A tyrosine sat in the middle of the site, on a β-sheet of the large ribosomal subunit protein uL18 from Spirochaetota. That protein was the target for a 65-residue minibinder made of two helices and an acidic N-terminal tail. All structures and binding effects described here were predicted by computer, with nothing measured in a lab.

Target sequence: MDKKKEKLFRRKSKIRSKISGSAEKPRLTVYKSQRYIYAQIINDQDGKTICSAYTGELVSADEKKNTKSFKNIDYAVKLGKLIADKALKNNIQNIVFDRNGKIYHGRIKSLAEAARQNGLKF

Starting binder: DEEDEEDDEPAETDEDDAFHVAFKFYRKSLRRARRRGELSPYVEARIRNIAFQFLDMMLETIRAQ

Predicted complex (target, then binder):
Amino acid sequence: MDKKKEKLFRRKSKIRSKISGSAEKPRLTVYKSQRYIYAQIINDQDGKTICSAYTGELVSADEKKNTKSFKNIDYAVKLGKLIADKALKNNIQNIVFDRNGKIYHGRIKSLAEAARQNGLKF
Amino acid sequence: DEEDEEDDEPAETDEDDAFHVAFKFYRKSLRRARRRGELSPYVEARIRNIAFQFLDMMLETIRAQ
């Protein structure tokens, strides 16, 4: 009569079933810092980051010295194109866009639209 | 974006900035797994591995510039 052990076993079974039940589409996630926007594409099933990019890749060292941040709409669009290019080089076309419940402004939308225009499907 | 400012820490270098973002990903992913009742040592280890790979990729990119 150990219902706690049965409960734990049932929970482990649910986790195992989710992991082995199907191949999941890679997940595109977006994060912002004080200065940059970051994007990564994750294979949750394998526990791997497949590729990543950030807006700092779009600018020279001199521009970094003269500007405080690189996260406006123009940079979000360019980042969306960049992460899409990296995904396609890794033979990834179909993804799930994960907004982390934080899409309140046009920058994240602009990134997603640019990624779609550059070949990602979601 | 104002939600990100609550968690934003000063970063002295681009490498520090990447570390803070990878840690933010790690922390938010753990919270998400906990809310879903899915947190376990196995899931935690996978999230940690993804976070380290993310950090390593960003550091490689930053250092190549």
């Amino acid at each position: 009569m150990d219902k706690k052990k049965e409960k734990l076993f049932r929970r482990k079974s649910k986790i195992r079933s989710k992991i082995s039940g199907s191949a999941e589409k890679p997940r595109l996630t977006v994060y912002k810092s004080q200065r940059y926007i970051y994007a990564q594409i994750i294979n949750d099933q394998d526990g791997k980051t497949i590729c990543s990019a950030y807006t700092g890749e779009l600018v020279s060292a001199d521009e970094k010295k003269n500007t405080k941040s690189f996260k406006n709409i123009d940079y979000a669009v360019k980042l969306g194109k960049l992460i899409a290019d990296k995904a396609l080089k890794n033979n990834i076309q179909n993804i799930v866009f994960d907004r982390n419940g934080k899409i309140y402004h046009g920058r994240i939308k602009s990134l997603a639209e640019a990624a779609r225009q550059n070949g990602l499907k979601f | 974006d104002e939600e990100d400012e609550e968690d934003d820490e000063p970063a002295e270098t681009d490498e520090d900035d990447a570390f803070h973002v990878a840690f933010k990903f790690y922390r938010k992913s753990l919270r998400r797994a906990r809310r879903r009742g899915e947190l376990s040592p196995y899931v935690e280890a996978r999230i940690r591995n993804i976070a380290f790979q993310f950090l390593d990729m960003m550091l490689e990119t930053i250092r190549a510039q």

The tyrosine was the target's Tyr38, and both binder helices reached it, the first through Asp17 and Val21 and the second through Phe54 and Met58. Around it, the target offered Tyr31, Ile42 and Tyr54 on its strands and several basic residues at the margins. Each trial was compared with the reference, meaning the best design so far, which at first was the starting binder.

## Trial 1: R46L

The binder's Arg46, in the second helix, hydrogen-bonded to the backbone of the target's Asp44. R46L rendered the binder far less potent in the prediction. Leu46 made no lasting contact, and the binder took up a different pose. A leucine side chain cannot donate a hydrogen bond, so the mutation probably removed a tether to this target loop.

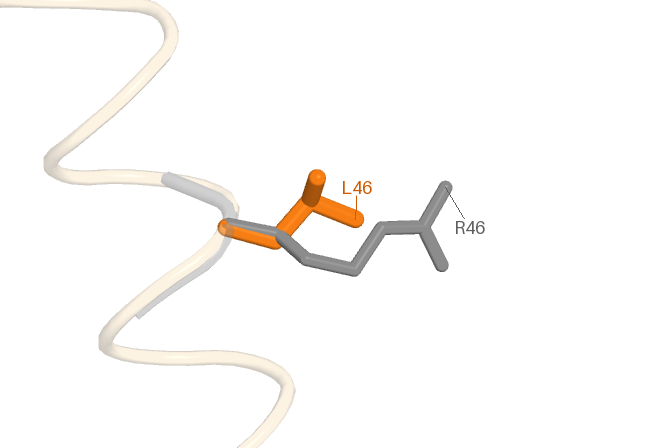
R46L with the old binder laid onto the new pose, the old side chain gray and the new one orange; target residues, blue in close-ups, were too distant to draw. Dashes in these pictures mark polar contacts in a single prediction; only those that persist from model to model count as bonds in the text.

## Trial 2: V21E

The binder's Val21 rested against the target's Tyr31 and Tyr38. As for V21E, the binder ended up with much worse predicted binding, and it could not be placed on the target with confidence. The likely cause was the cost of burying a charged carboxylate where a small hydrophobic group had fitted against aromatic rings.

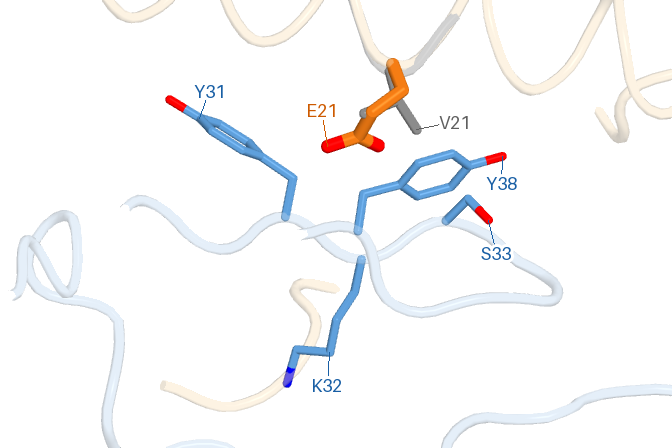
V21E laid onto the earlier pose, with the target's Tyr31, Lys32, Ser33 and Tyr38.

## Trial 3: D1E+E38K+F54H

In the binder, Asp1 formed a salt bridge with the target's Arg107, Glu38 had no stable partner, and Phe54 lay against the target's Tyr38, Gln40 and Ser52. D1E+E38K+F54H was evaluated for its computed effect on binding, and the call was strongly unfavorable. No reliable pose emerged. Putting a smaller, more polar histidine in the middle of the interface was a plausible cause, although the three mutations were not tested separately.

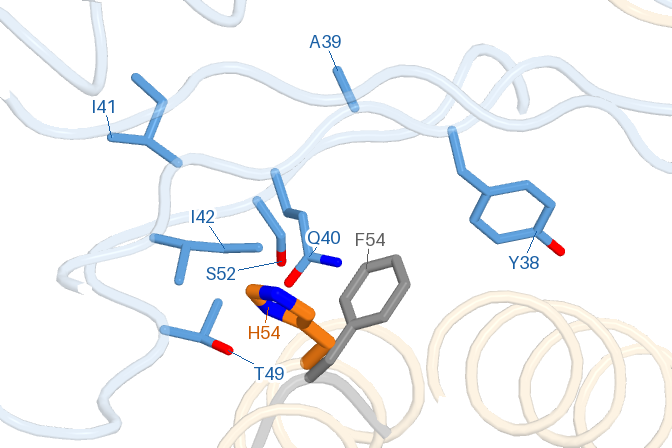
F54H laid onto the earlier pose, with target residues including Tyr38, Gln40 and Ser52.

## Trial 4: I50F+Q65K

The binder's Ile50 nestled against the target's Ile42, Gly47 and Lys48, while its backbone hydrogen-bonded to Thr49. Gln65, at the binder's end, hydrogen-bonded to the target's Tyr54, Lys64 and Gly56 backbone. Following I50F+Q65K, the modelled complex showed severely impaired binding, and its geometry was too uncertain to read. Phenylalanine may have crowded the space that isoleucine filled, the new lysine may have repelled the target's Lys64, or both.

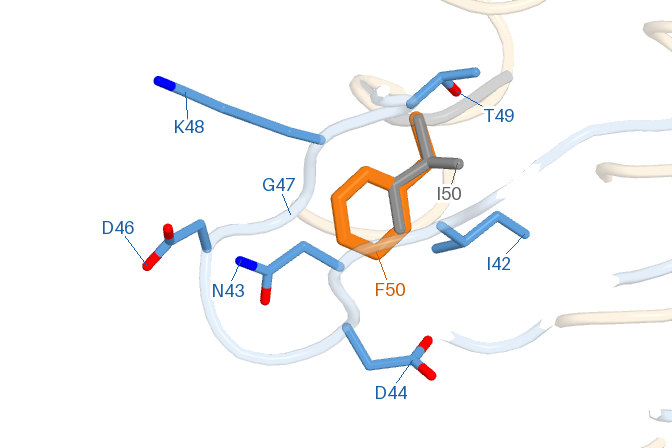
I50F laid onto the earlier pose, with target residues including Ile42, Gly47, Lys48 and Thr49.

## Trial 5: E5D+T13S

Glu5 and Thr13 belonged to the binder's tail, and neither kept in contact with the target. In this binder, E5D+T13S boosted predicted binding, and both mutations entered the reference. Asp5 and Ser13 also stayed off the target, while the binder's Asp8 lost its contact with the target's Gln34. The contacts did not explain the gain.

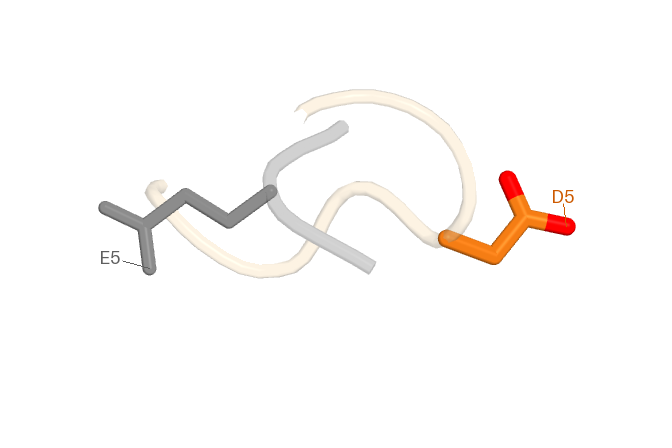
E5D with the old binder laid onto the new pose and no target residue near enough to draw.

## Trial 6: F25M

The binder's Phe25, in the first helix, leaned on the target's Tyr31 and Ile42. F25M was predicted to render the binder less potent at binding the target. Met25 held neither contact, and the binder settled into another pose. Methionine is hydrophobic too, which suggested that this patch needed the breadth and rigidity of a ring as well as a nonpolar surface.

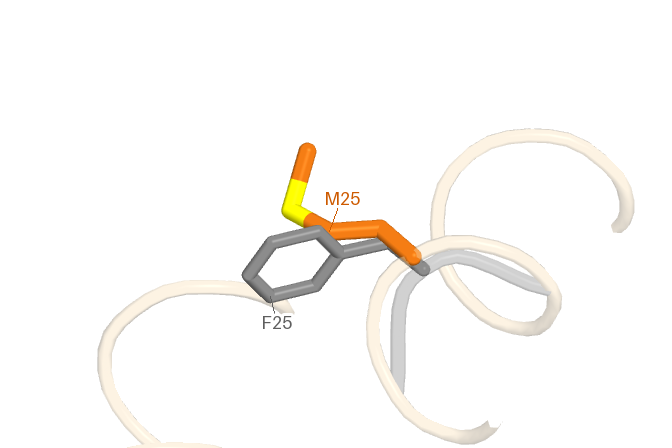
F25M with the old binder laid onto the new pose and no target residue within drawing range.

## Trial 7: F54Y

In the reference, the binder's Phe54 touched the target's Tyr38, Gln40, Thr49 and Ser52. With F54Y, the binder ended up binding far worse in the model.

Tyr54 in the binder lost the target's Tyr38, kept the other partners and made a hydrogen bond from its backbone to Thr49. The pose shifted, bringing the binder's Glu9 to the target's Lys3, and the binder's Asp16 and Phe19 to the target's Arg10. The added hydroxyl probably fitted poorly against the sheet, and the new outlying contacts apparently could not compensate.

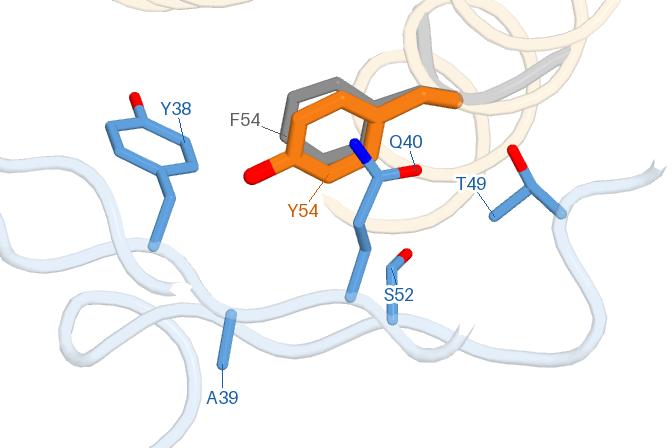
F54Y with the old binder laid onto the new pose, beside the target's Tyr38, Ala39, Gln40, Thr49 and Ser52.

## Trial 8: R36K+G37F

The binder's Arg36 closed the first helix and Gly37 began the connecting loop, neither with a persistent target contact. When R36K+G37F was evaluated, the predicted effect on binding was highly unfavorable. The variant had no dependable placement on the target. Glycine can adopt backbone angles that phenylalanine resists, so the turn between the helices may have been strained, though a role for R36K could not be excluded.

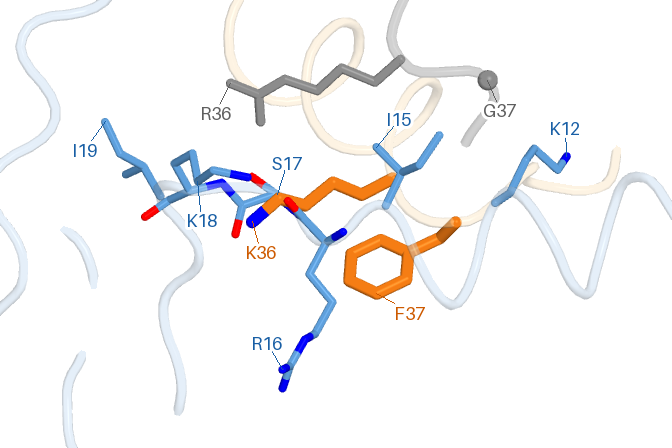
R36K+G37F laid onto the earlier pose, with target residues including Arg16, Lys18 and Ile19.

## Trial 9: E3D+F25G

The binder's Glu3 only grazed the target's Lys102, whereas Phe25 covered the target's Tyr31 and Ile42. Following E3D+F25G, the complex showed greatly impaired predicted binding, with no clear binding mode. F25G was the likelier cause, since glycine removes the ring and tends to weaken helices. That reading agreed with F25M, but E3D's share was unknown.

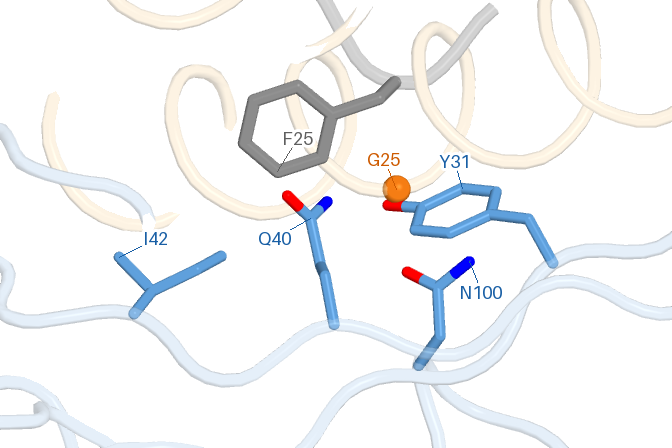
F25G laid onto the earlier pose, with the target's Tyr31, Gln40, Ile42 and Asn100.

## Trial 10: V21F

In the reference, the binder's Val21 sat against the target's Ser33 and Tyr38. In this binder, V21F sharply reduced computed binding. Phe21 contacted the target's Tyr31, Lys32 and Ser33 in a different pose and no longer reached Tyr38. Together with V21E, this suggested a tight space that suited a compact nonpolar side chain and had little room for a larger one.

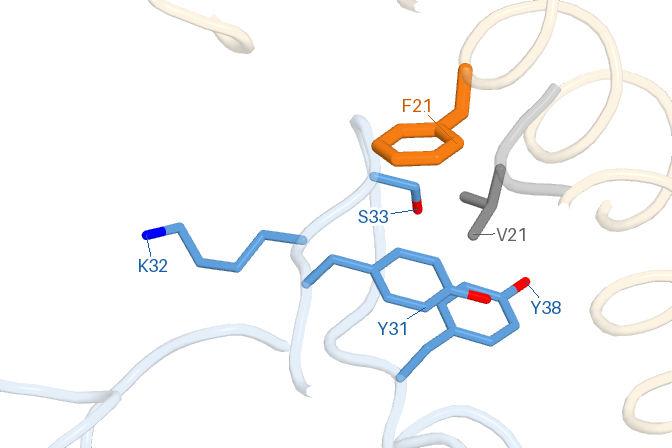
V21F with the target's Tyr31, Lys32, Ser33 and Tyr38.

## Trial 11: E38N+I50K

The binder's Glu38 brushed the target's Arg16, and Ile50 was tucked against the target's Ile42, Gly47 and Lys48, with its backbone bonded to Thr49. E38N+I50K rendered the binder far less potent in the calculation, and no trustworthy pose was found. Lysine probably brought a charge into a snug hydrophobic contact beside the target's own Lys48, although E38N may have contributed.

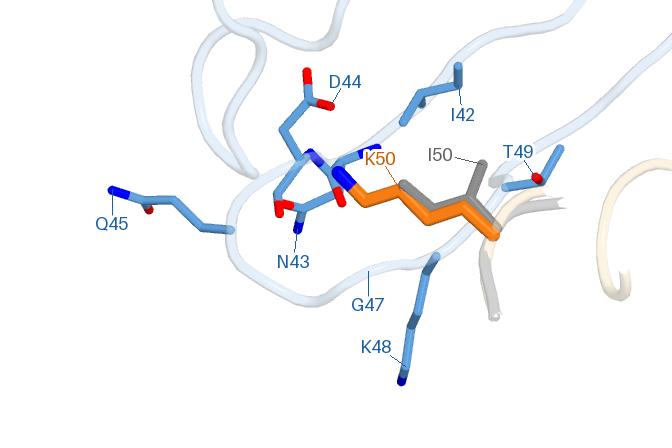
I50K laid onto the earlier pose, with target residues including Ile42, Gly47, Lys48 and Thr49.

## Trial 12: F52L

The binder's Phe52 lay in the second helix without engaging the target. As for F52L, the binder ended up with better predicted binding, and the mutation was carried forward.

Leu52 did not engage the target either, but contacts appeared near the binder's turn. Its Arg36 settled against the target's Lys18 and hydrogen-bonded to the backbone of Ile19, while its Glu38 formed a salt bridge with the same lysine. The smaller leucine may have adjusted how the helices fitted together, letting the turn approach this target loop.

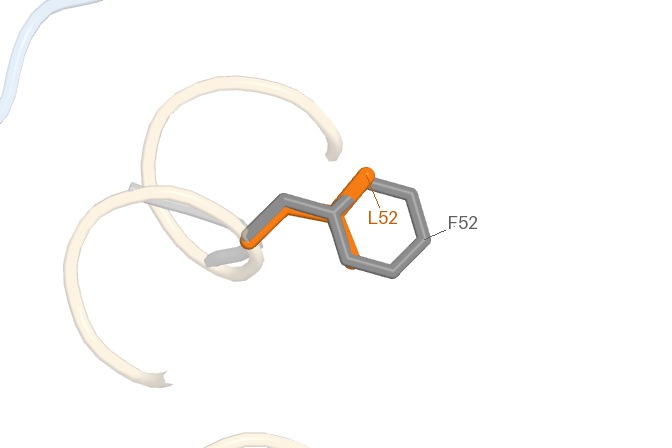
F52L, with no target residue close enough to show.

## Trial 13: F19R+F23L+D56E

The binder's Phe19 and Phe23, in the first helix, and Asp56, in the second, all lacked stable target contacts. F19R+F23L+D56E was evaluated for its predicted effect on binding, and the call was favorable, so all three joined the reference.

The replacements also stayed clear of the target, leaving no direct explanation. Fewer aromatic rings outside the interface may have helped, as may glutamate's greater tendency than aspartate to form a helix. No single mutation could be credited.

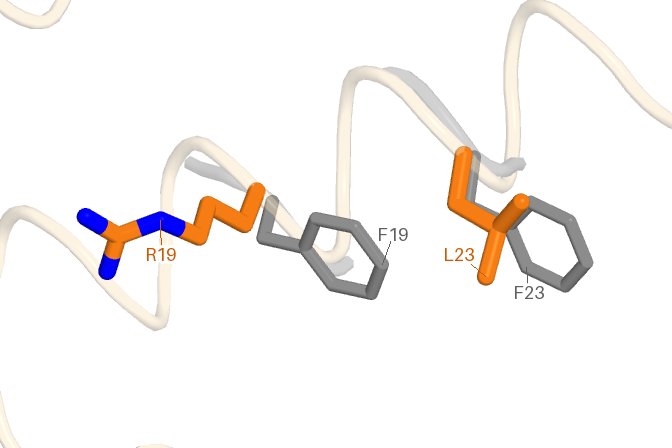
F19R+F23L, with no target residue near enough to appear.

## Trial 14: K24Q

The binder's Lys24 hydrogen-bonded to the backbone of the target's Lys32. Following K24Q, the modelled complex showed essentially unchanged binding, and the reference kept its lysine. Gln24 only skimmed the target's Tyr31 and Lys32. The lost hydrogen bond was probably worth little, as is common when a flexible side chain competes with water.

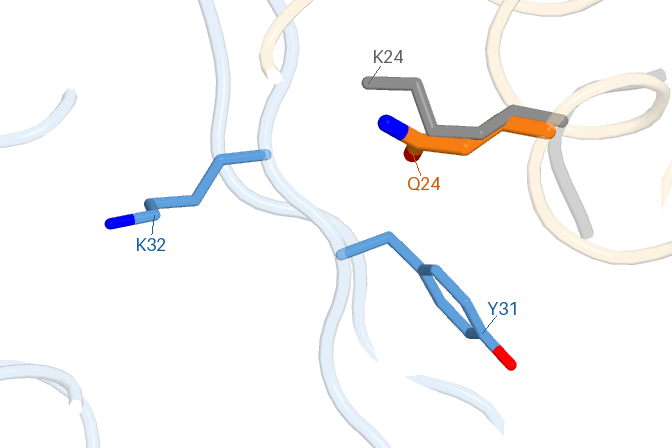
K24Q with the target's Tyr31 and Lys32.

## Trial 15: E6M+Q65E

The binder's Glu6 had no regular partner, while Gln65 hydrogen-bonded to the target's Tyr54, Lys64 and Gly56 backbone. In this binder, E6M+Q65E did not appreciably alter predicted binding, and the pair was not kept. Met6 stayed off the target. Glu65 lay against Tyr54, still hydrogen-bonded to it and formed a salt bridge with Lys64, but lost the bond to Gly56. These changes may have roughly cancelled.

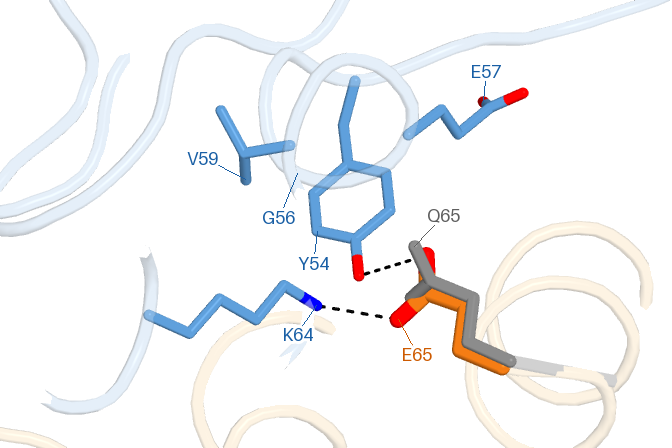
Q65E with the target's Tyr54, Gly56, Glu57, Val59 and Lys64.

## Trial 16: E2L

Glu2, near the tip of the binder's tail, had no sustained contact with the target. E2L rendered the binder neither clearly more nor less potent in the prediction, so the reference stood. Yet Leu2 reached the target's Val30, Lys32, Ile37, Arg107 and Ile108, and the binder's Asp1 gained contacts with the target's Gly106 and Arg107. Pinning down a flexible tail may have cost about as much as the new packing returned.

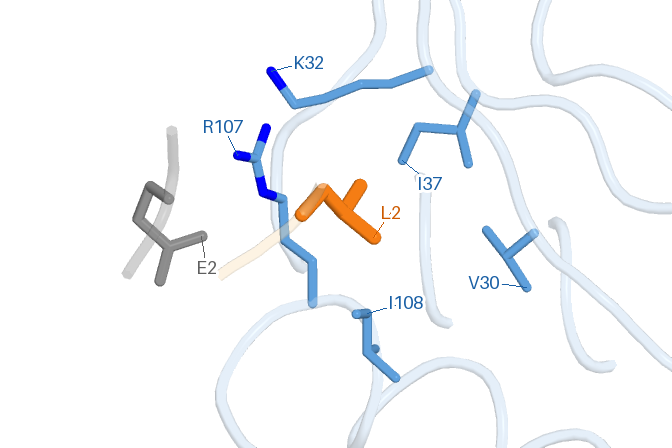
E2L with the old binder laid onto the new pose, beside the target's Val30, Lys32, Ile37, Arg107 and Ile108.

## Trial 17: D1Q

In the reference, the binder's Asp1 rested on the target's His105. With D1Q, the binder was expected to bind about as well as before, and the mutation was not adopted. Gln1 made no lasting contact, which suggested that the touch at the tail's tip had contributed little.

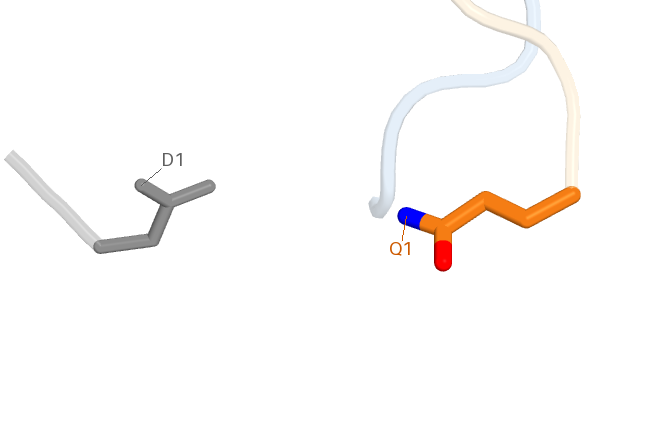
D1Q with the old binder laid onto the new pose and no target residue close enough to draw.

## What the predictions favored

The best design came from trial 13 and carried E5D+T13S+F19R+F23L+F52L+D56E. Its predicted binding was far better than the starting binder's, and its interface was modelled with confidence.

Final binder: DEEDDEDDEPAESDEDDARHVALKFYRKSLRRARRRGELSPYVEARIRNIALQFLEMMLETIRAQ

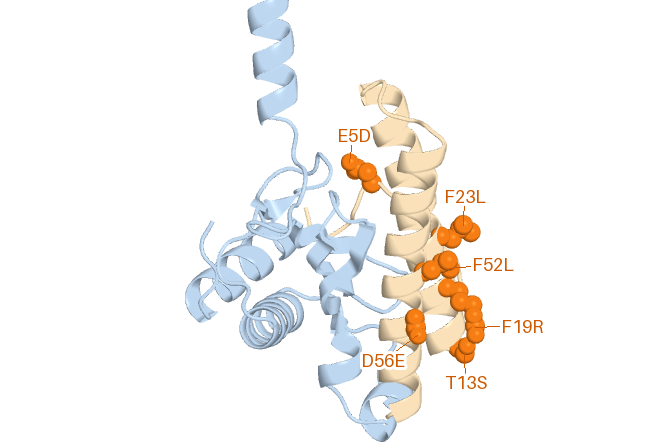
The whole final complex, with the target pale blue, the binder pale orange and the side chains that differed from the start as orange spheres.

Every retained mutation lay away from direct contact with the target. The predictions thus favored preserving the binding face and tuning the rest, as with leucine at binder position 52.

On that face, they favored closely fitted hydrophobic side chains. These were a compact valine at binder position 21 against the target's Tyr38, a phenylalanine at 25 over the target's Tyr31 and Ile42, and a phenylalanine at 54, without tyrosine's hydroxyl, against the target's Tyr38, Gln40 and Ser52. Isoleucine at binder position 50 and glycine at 37 also appeared preferable, though both were changed only alongside other mutations. The binder's Met57, Met58 and Ile62 extended the packing along the sheet but were never varied.

At the rim, the predictions favored keeping the binder's Arg46 as a hydrogen-bond donor to the target's Asp44 backbone. Other polar pairs persisted untested: the binder's Asp14 with the target's Arg35 and Lys64, its Asp17 with the target's Ser33 and Tyr38, and its Arg32 with the target's Asp98. Binder positions 1, 2, 24 and 65 each accepted a substitution with little predicted effect. The changes to avoid were those that added charge, polarity or bulk to the central patch, removed the ring at binder position 25, or put a nonpolar side chain in place of the binder's Arg46.